# Designing an antibody Fv against a Chloroflexota SAP domain protein

A valine, set between an arginine and a pair of aspartates, lies at the heart of a largely helical site rich in basic side chains. The target is a SAP domain-containing protein from Chloroflexota, possibly just one domain of it, and the binder is an antibody Fv. All structures and binding outcomes here are predictions, and none has been measured.

Target: MDFEEFLQHFRSDDLSYALKSLELPTTGNKPDRVSRLVDLEKNGTEVKQILRAFRVDDVKRAAKSVGLI

Starting design: VH: QVQLQQSAAELARPGASVKMSCKASGYTFTGYFMHWVKQRPGQGLEWIGYIDPYDGDTEYNQNFKDKTTLTADKSSSTAYMQLNSLTSEDSAVYYCARTGGNSGFAYWGQGTLVTVSA VL: DIVLTQSPASLAVSLGQRATISCRASESLDNHILAFLNWFQQTPGQPPKLLIYGTSNLASGVPARFSGSGSGTDFSLNIHPMEEDDTAMYFCQQLDLVSTTFGGGTKLEIK

A model of the two together, with the target as the first chain:
Amino acid sequence: MDFEEFLQHFRSDDLSYALKSLELPTTGNKPDRVSRLVDLEKNGTEVKQILRAFRVDDVKRAAKSVGLI
Amino acid sequence: QVQLQQSAAELARPGASVKMSCKASGYTFTGYFMHWVKQRPGQGLEWIGYIDPYDGDTEYNQNFKDKTTLTADKSSSTAYMQLNSLTSEDSAVYYCARTGGNSGFAYWGQGTLVTVSA
Amino acid sequence: DIVLTQSPASLAVSLGQRATISCRASESLDNHILAFLNWFQQTPGQPPKLLIYGTSNLASGVPARFSGSGSGTDFSLNIHPMEEDDTAMYFCQQLDLVSTTFGGGTKLEIK
């Protein structure tokens, strides 16, 4: 499962929280928010560091949704 | 401001059950898990488990899964923990706690003392 | 489960000196997505207070004389200078995707 696909398992509000933590724009719909986080990964930010911008509970919820835990 | 208000101390006999509450205010109740932690007098902290108030999903420490039941009521922003088949080993302070977002447990209730005596 | 071992169990430090508390994890935390190593202070009759999260980040309202460091299996909390109000129990915590565990605690007091 790639990072963009994993991000689809987050709520749009969860994505907004992470973007705000990363000092990135929170505007737009869910695809816009996902795209900004994917661009960070494509520009060299490690997935682990991006996920640490989320609430811990959001990451746990998404991981359960995809069956990782 | 985030507040977690716990119910009053409980005195119980062995074999009984108790149910305590943790009322949340100052944040969106369904946005965060509610964790529960046990502390016996003069001892360390033991994680009991969490509940996701959004959908009622729970996760338990294996040592507590047969002892505890976690529930939540969205309408009152209150989480509950029930302890069953009490023994003297269950005498402790029980805390509810919430993460600070991407941190450890930044917010704690004041604790509920449970005393189990014959 | 990840076991956290704190040392020492008890420590007495003179005012103004440096206190160092260690926390060792039973496995490396470097590869875990959310394996945050956090530190708490607890005075008698009070709930724990978050001091440090994510190994080295100071929690809101915590004085700069507290600091955290470490990686892999070895983490530490440093208090410098030691003040009278720092007499307390201190706990480390790991928080990952599946569970959270606490260290056994370290009692810190004025020498």

Numbering is sequential along each chain. Binder residues are marked VH or VL, and each variant is built on, and compared with, the best design so far.

## VH T30E/F33K

VH T30 grazes target R11 and R61, while VH F33 rests against target D57 and K60 and hydrogen-bonds to D57 through its backbone. With T30E/F33K, the binder is predicted to end up binding far worse. No reliable pose emerges. A lysine beside target K60 may be repelled, though the swaps cannot be separated.

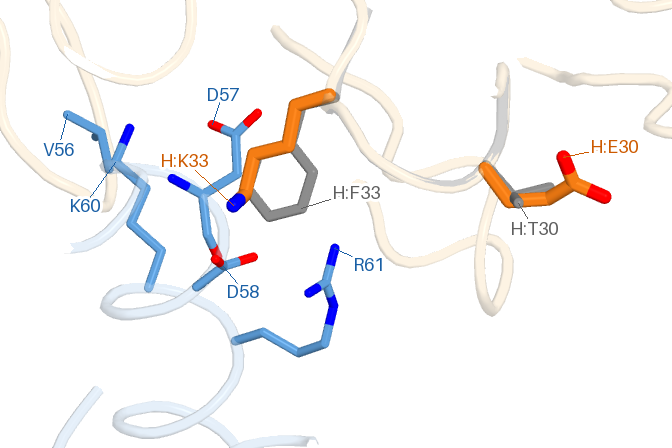
VH T30E/F33K laid onto the earlier pose near target D57, K60 and R61, with old side chains gray, new ones orange and target residues blue. Only one of the repeated predictions is pictured each time, with dashes for its possible hydrogen bonds; the description keeps to bonds found in a majority of the models.

## VH G101L/S103V and VL I33H

VH G101 forms a backbone-to-backbone hydrogen bond with target V56, which VH S103 brushes, and VL I33 leans on target L51. If these swaps are made, the binder is expected to bind much more weakly. Its placement becomes uncertain. Added bulk may crowd the close approach to V56.

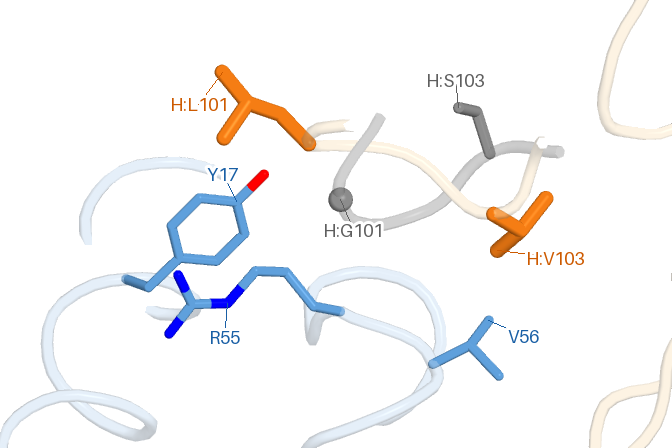
VH G101L/S103V with target Y17, R55 and V56.

## VH S103Y and VL L95W/D96Y

VH S103 skims target V56, VL L95 sits against it, and the VL D96 backbone hydrogen-bonds to target K60. The predicted effect on binding is strongly unfavorable. VL W95 meets K60 instead of V56, VL Y96 has no lasting contact, and VL F36 leaves target R52. The large rings probably disturb the fit around V56.

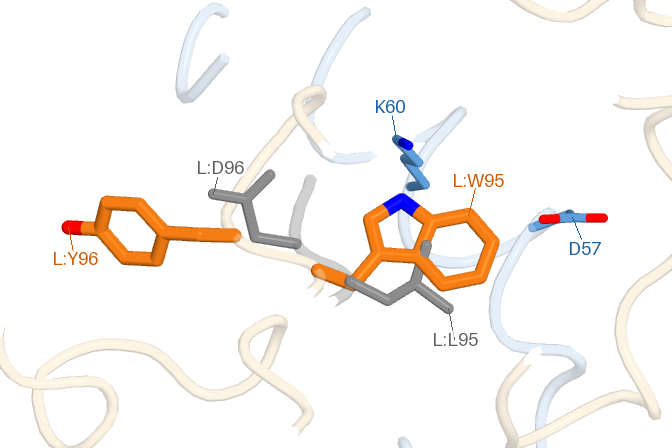
VL L95W/D96Y by target D57 and K60, with the old binder laid onto the new pose.

## VH F33K/T99Y and VL L34D

VH F33 lies against target D57 and K60, VH T99 grazes D57, and VL L34 covers target V59. This set likely disfavors complex formation by a wide margin. The model cannot settle on a pose. Putting charges in place of hydrophobic contacts is a plausible cause.

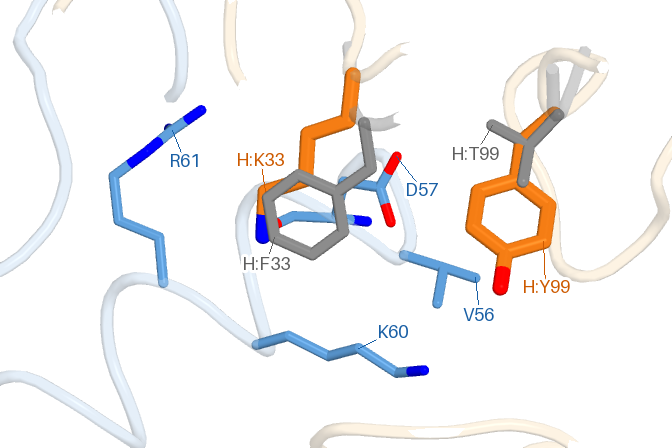
VH F33K/T99Y with target V56, D57, K60 and R61.

## VH Y32F and VL F36D

VH Y32 lies along target R55, and VL F36 along target R52. This variant's predicted engagement with the target fades. VH F32 keeps its contact, and VL D36 makes a salt bridge with R52. The charge pair may not repay the loss of the ring, or the missing VH hydroxyl may matter.

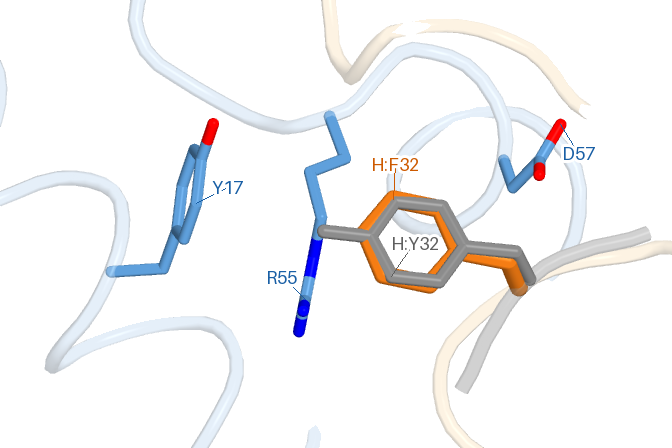
VH Y32F with target Y17, R55 and D57.

## VH Y54A and VL F36Y

VH Y54 contacts target R11, and VL F36 contacts target R52. In terms of predicted binding, this pair makes the binder superior to the best design so far, and both swaps are carried forward.

VH A54 lets go of R11. VL Y36 stays against R52, hydrogen-bonds to its backbone and reaches target V56, while VL L34 also meets R52. Keeping the ring while adding a hydroxyl plausibly helps, although neither swap is tested alone.

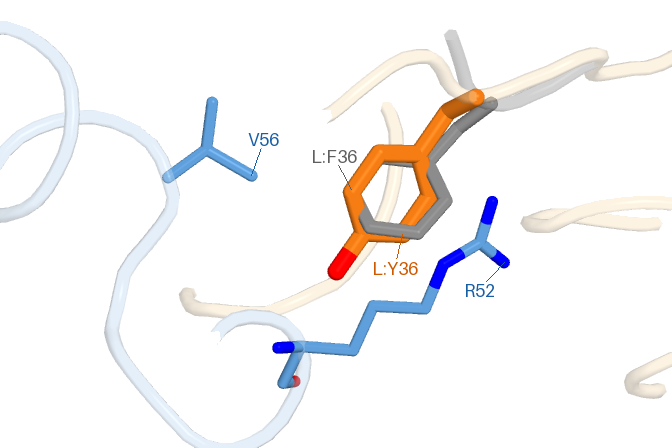
VL F36Y with target R52 and V56.

## VH G101D and VL L97G

VH G101 bonds to the target V56 backbone, and VL L97 nestles against target V59, K60 and I69. With these swaps, the modelled binder ends up binding far worse. VH D101 keeps the backbone bond and adds contacts with target Y17 and R55, but VL G97 hardly reaches the target. Losing the leucine's hydrophobic cover may outweigh those gains.

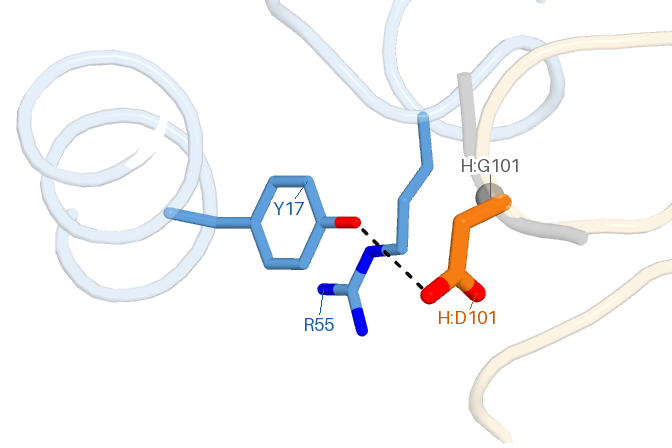
VH G101D with target Y17 and R55.

## VH Y50G and VL N31D/G54F

VH Y50 brushes target K60 and K64, VL N31 has no stable contact, and VL G54 just reaches target R52. If these swaps are made, the binder is predicted to bind worse. VH G50 and VL D31 stay out of contact. VL F54 settles against R52, but the VL A35 backbone loses its hydrogen bond to that arginine, perhaps because the new ring displaces it.

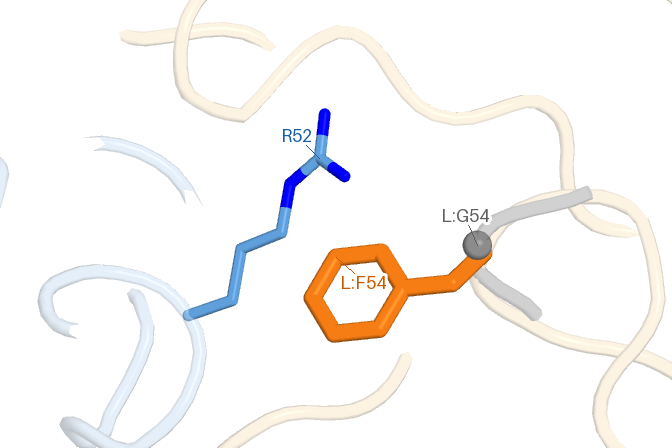
VL G54F with target R52.

## VH T58F/N102L and VL L34P

VH T58 grazes target K64, and VH N102 lightly touches target Y17, S21 and R52 through V56. VL L34 spans target L51, R52 and V59. The computed effect on binding is sharply unfavorable.

VH F58 gains a backbone bond to K64, and VH L102 rests on target Y17, A53 and F54. VL P34 touches V56 and V59 but gives up L51 and R52, and the VL A35 bond to R52 disappears. Proline, which restricts the backbone, may reshape CDR-L1.

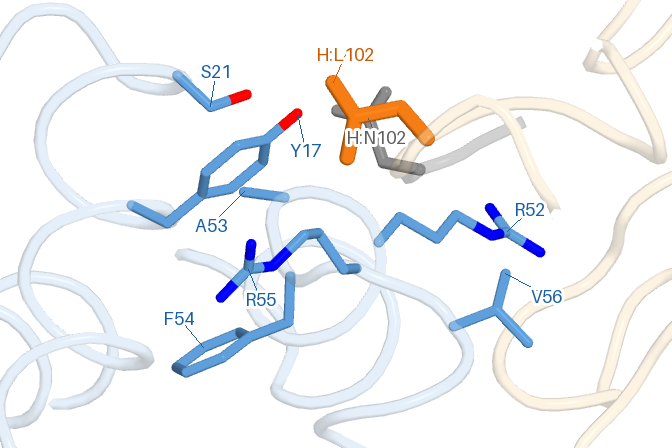
VH N102L with target Y17, S21, A53 and F54.

## VH D52Q and VL L97I

VH D52 forms a salt bridge with target R61, and VL L97 contacts target V59, K60 and I69. The pair likely disfavors complex formation heavily. VL I97 keeps the same partners, whereas VH Q52 only skims R61 and K64. The lost charge pair is the more evident explanation, though isoleucine's branching could contribute.

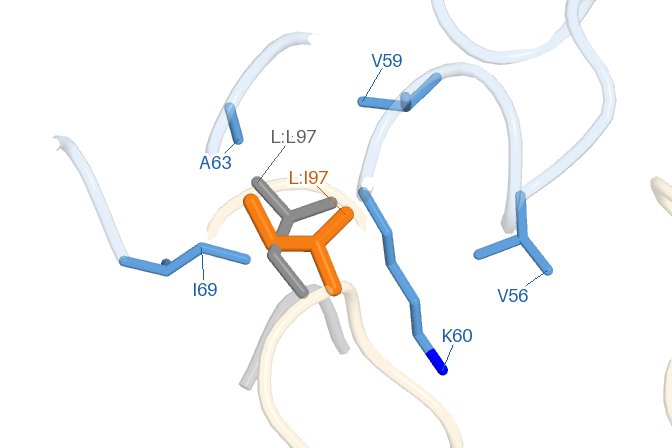
VL L97I with target V59, K60 and I69.

## VH Y50K and VL I33F

VH Y50 lightly contacts target K60 and K64, and VL I33 now only grazes target K48, L51 and L68. The variant's engagement with the target likely fades steeply. No dependable pose is found. The lysine would face other lysines, and the phenylalanine may be too bulky.

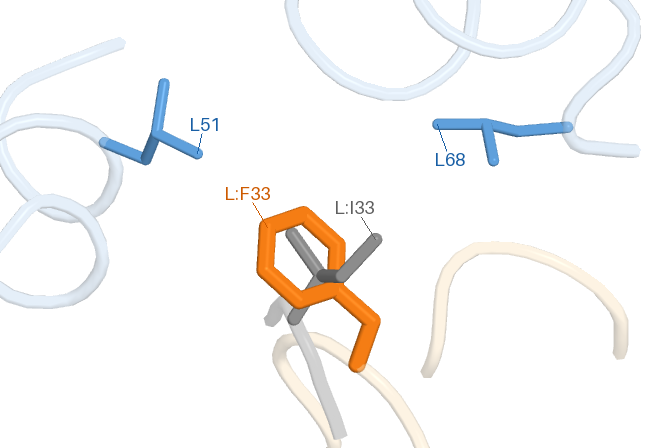
VL I33F with target L51 and L68.

## VL I33L/S99T

VL I33 skims target K48, L51 and L68, and VL S99 has no persistent contact. In predicted binding, this variant is on par with the best design so far, and it is not kept. VL L33 sits more firmly on L51, while VL T99 stays clear of the target. Such conservative swaps probably change little.

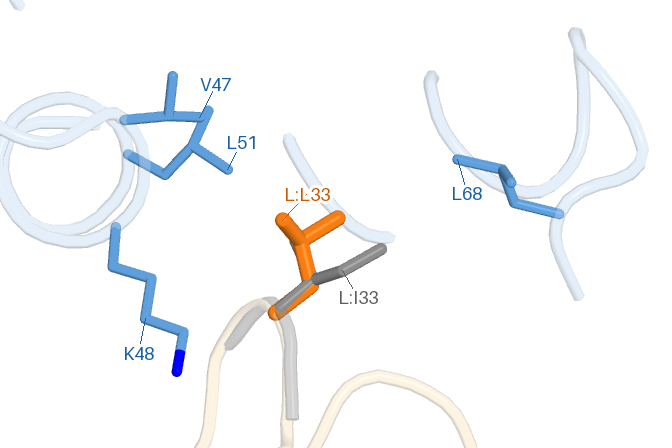
VL I33L with target K48, L51 and L68.

## VH E59D and VL L34P

VH E59 pairs with target K64, and VL L34 lies across target L51, R52 and V59. With E59D and L34P, the binder ends up with weaker predicted binding. The shorter VH D59 loses the salt bridge, and VL P34 contacts only target V56. CDR-L1 forms new hydrogen bonds but again drops the one from VL A35 to R52, consistent with proline reshaping the loop.

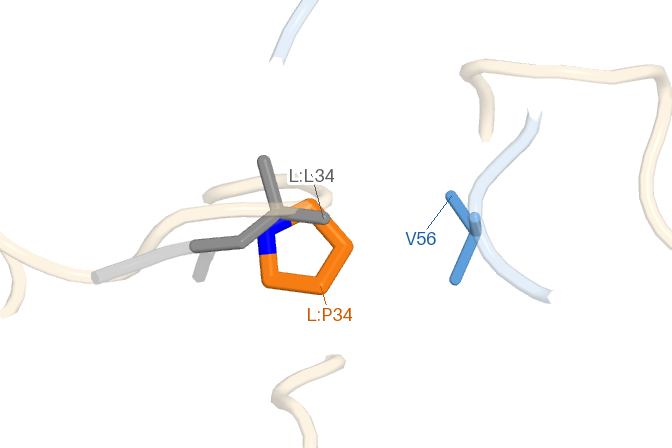
VL L34P by target V56, with the old binder laid onto the new pose.

## VH F33I/S103T

VH F33 rests on target D57 and K60, and VH S103 brushes target V56. If F33I/S103T is made, the binder is expected to bind better, so both swaps are kept.

The new residues retain those contacts. VH Y50 now hydrogen-bonds to K60 and VH D57 forms a salt bridge with it, while VH E59 loses target K64 and VL L97 loses target I69. A smaller but still hydrophobic side chain at VH 33 may give its neighbors access to K60.

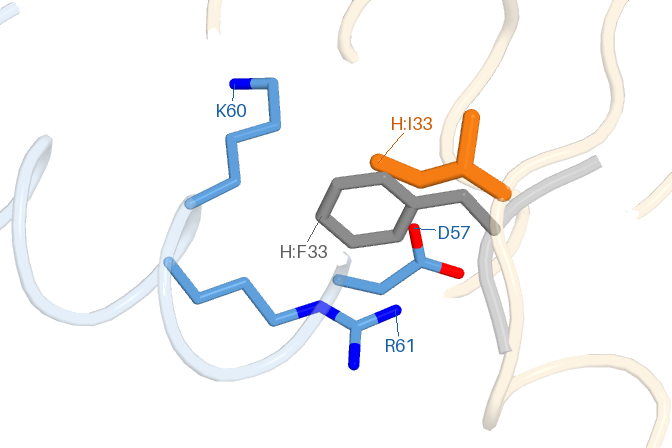
VH F33I with target D57, K60 and R61.

## VL L34R/L97Q

VL L34 covers target L51, R52, V56 and V59, and VL L97 contacts target V59 and K60. The expected effect on binding is very unfavorable. The pose moves, leaving VL R34 with only V59 and VL Q97 with only K60. Polar side chains probably suit this hydrophobic patch poorly.

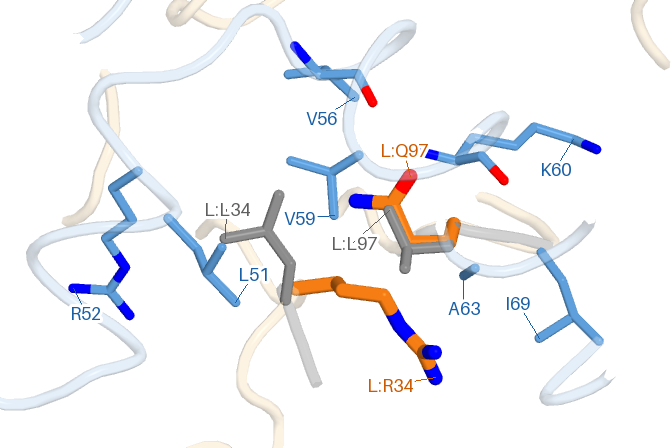
VL L34R/L97Q with target L51, R52, V56, V59 and K60.

## VH M34I/A54R and VL D96K

None of VH M34, VH A54 and VL D96 holds a steady target contact at this stage. Together, the swaps likely favor complex formation, and all are kept.

VH I34 and VL K96 remain out of contact, while VH R54 lies against target R11 and R61 despite their like charge. Salt bridges form from VH D52 to target K60 and from VH E59 to target K64, and VH Y50 releases K60. These bridges may help, but the contacts do not show which swap is responsible.

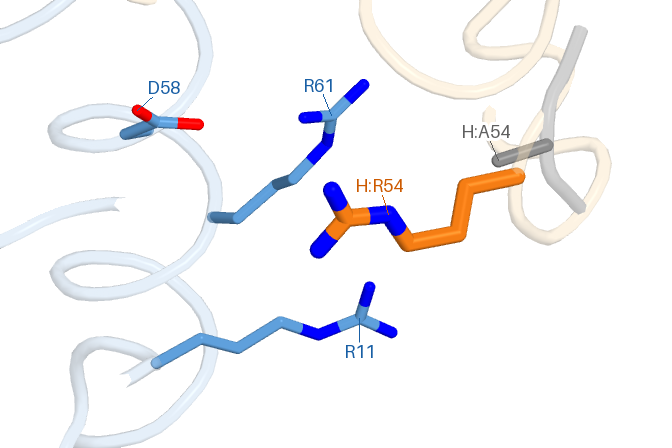
VH A54R with target R11, D58 and R61.

## The resulting design

The best design overall carries VH F33I/M34I/Y54R/S103T and VL F36Y/D96K. It is predicted to bind far better than the start, with a confidently modelled interface.

Final design: VH: QVQLQQSAAELARPGASVKMSCKASGYTFTGYIIHWVKQRPGQGLEWIGYIDPRDGDTEYNQNFKDKTTLTADKSSSTAYMQLNSLTSEDSAVYYCARTGGNTGFAYWGQGTLVTVSA VL: DIVLTQSPASLAVSLGQRATISCRASESLDNHILAYLNWFQQTPGQPPKLLIYGTSNLASGVPARFSGSGSGTDFSLNIHPMEEDDTAMYFCQQLKLVSTTFGGGTKLEIK

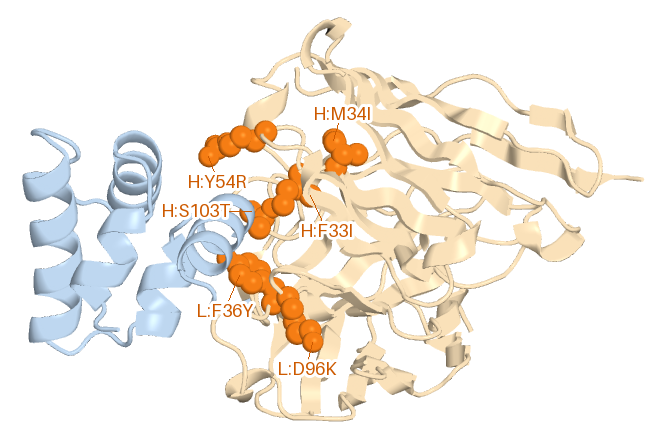
The whole final complex, with the target pale blue, the binder pale orange and side chains that differ from the start as orange spheres.

## What this target wants

Because swaps come in groups, these preferences are inferences. The predictions favor leucines at VL 34 and 97 over the patch formed by target L51, V56, V59 and I69, an aliphatic residue at VL 33, and tyrosine at VL 36 against target R52. Target K60, R61 and K64 are best met by acidic VH D52, D57 and E59, with hydrophobic VH I33 alongside. VH Y32 engages target R55, VH G101 bonds to the V56 backbone, and VH N102 reaches target Y17 and S21.

The predictions argue against lysine at VH 33 or 50, large side chains at VH 101 or 103 or VL 95, neutralizing VH D52, and replacing the VL leucines with polar residues, proline or glycine. Extra contacts seldom seem to repay the loss of these anchors.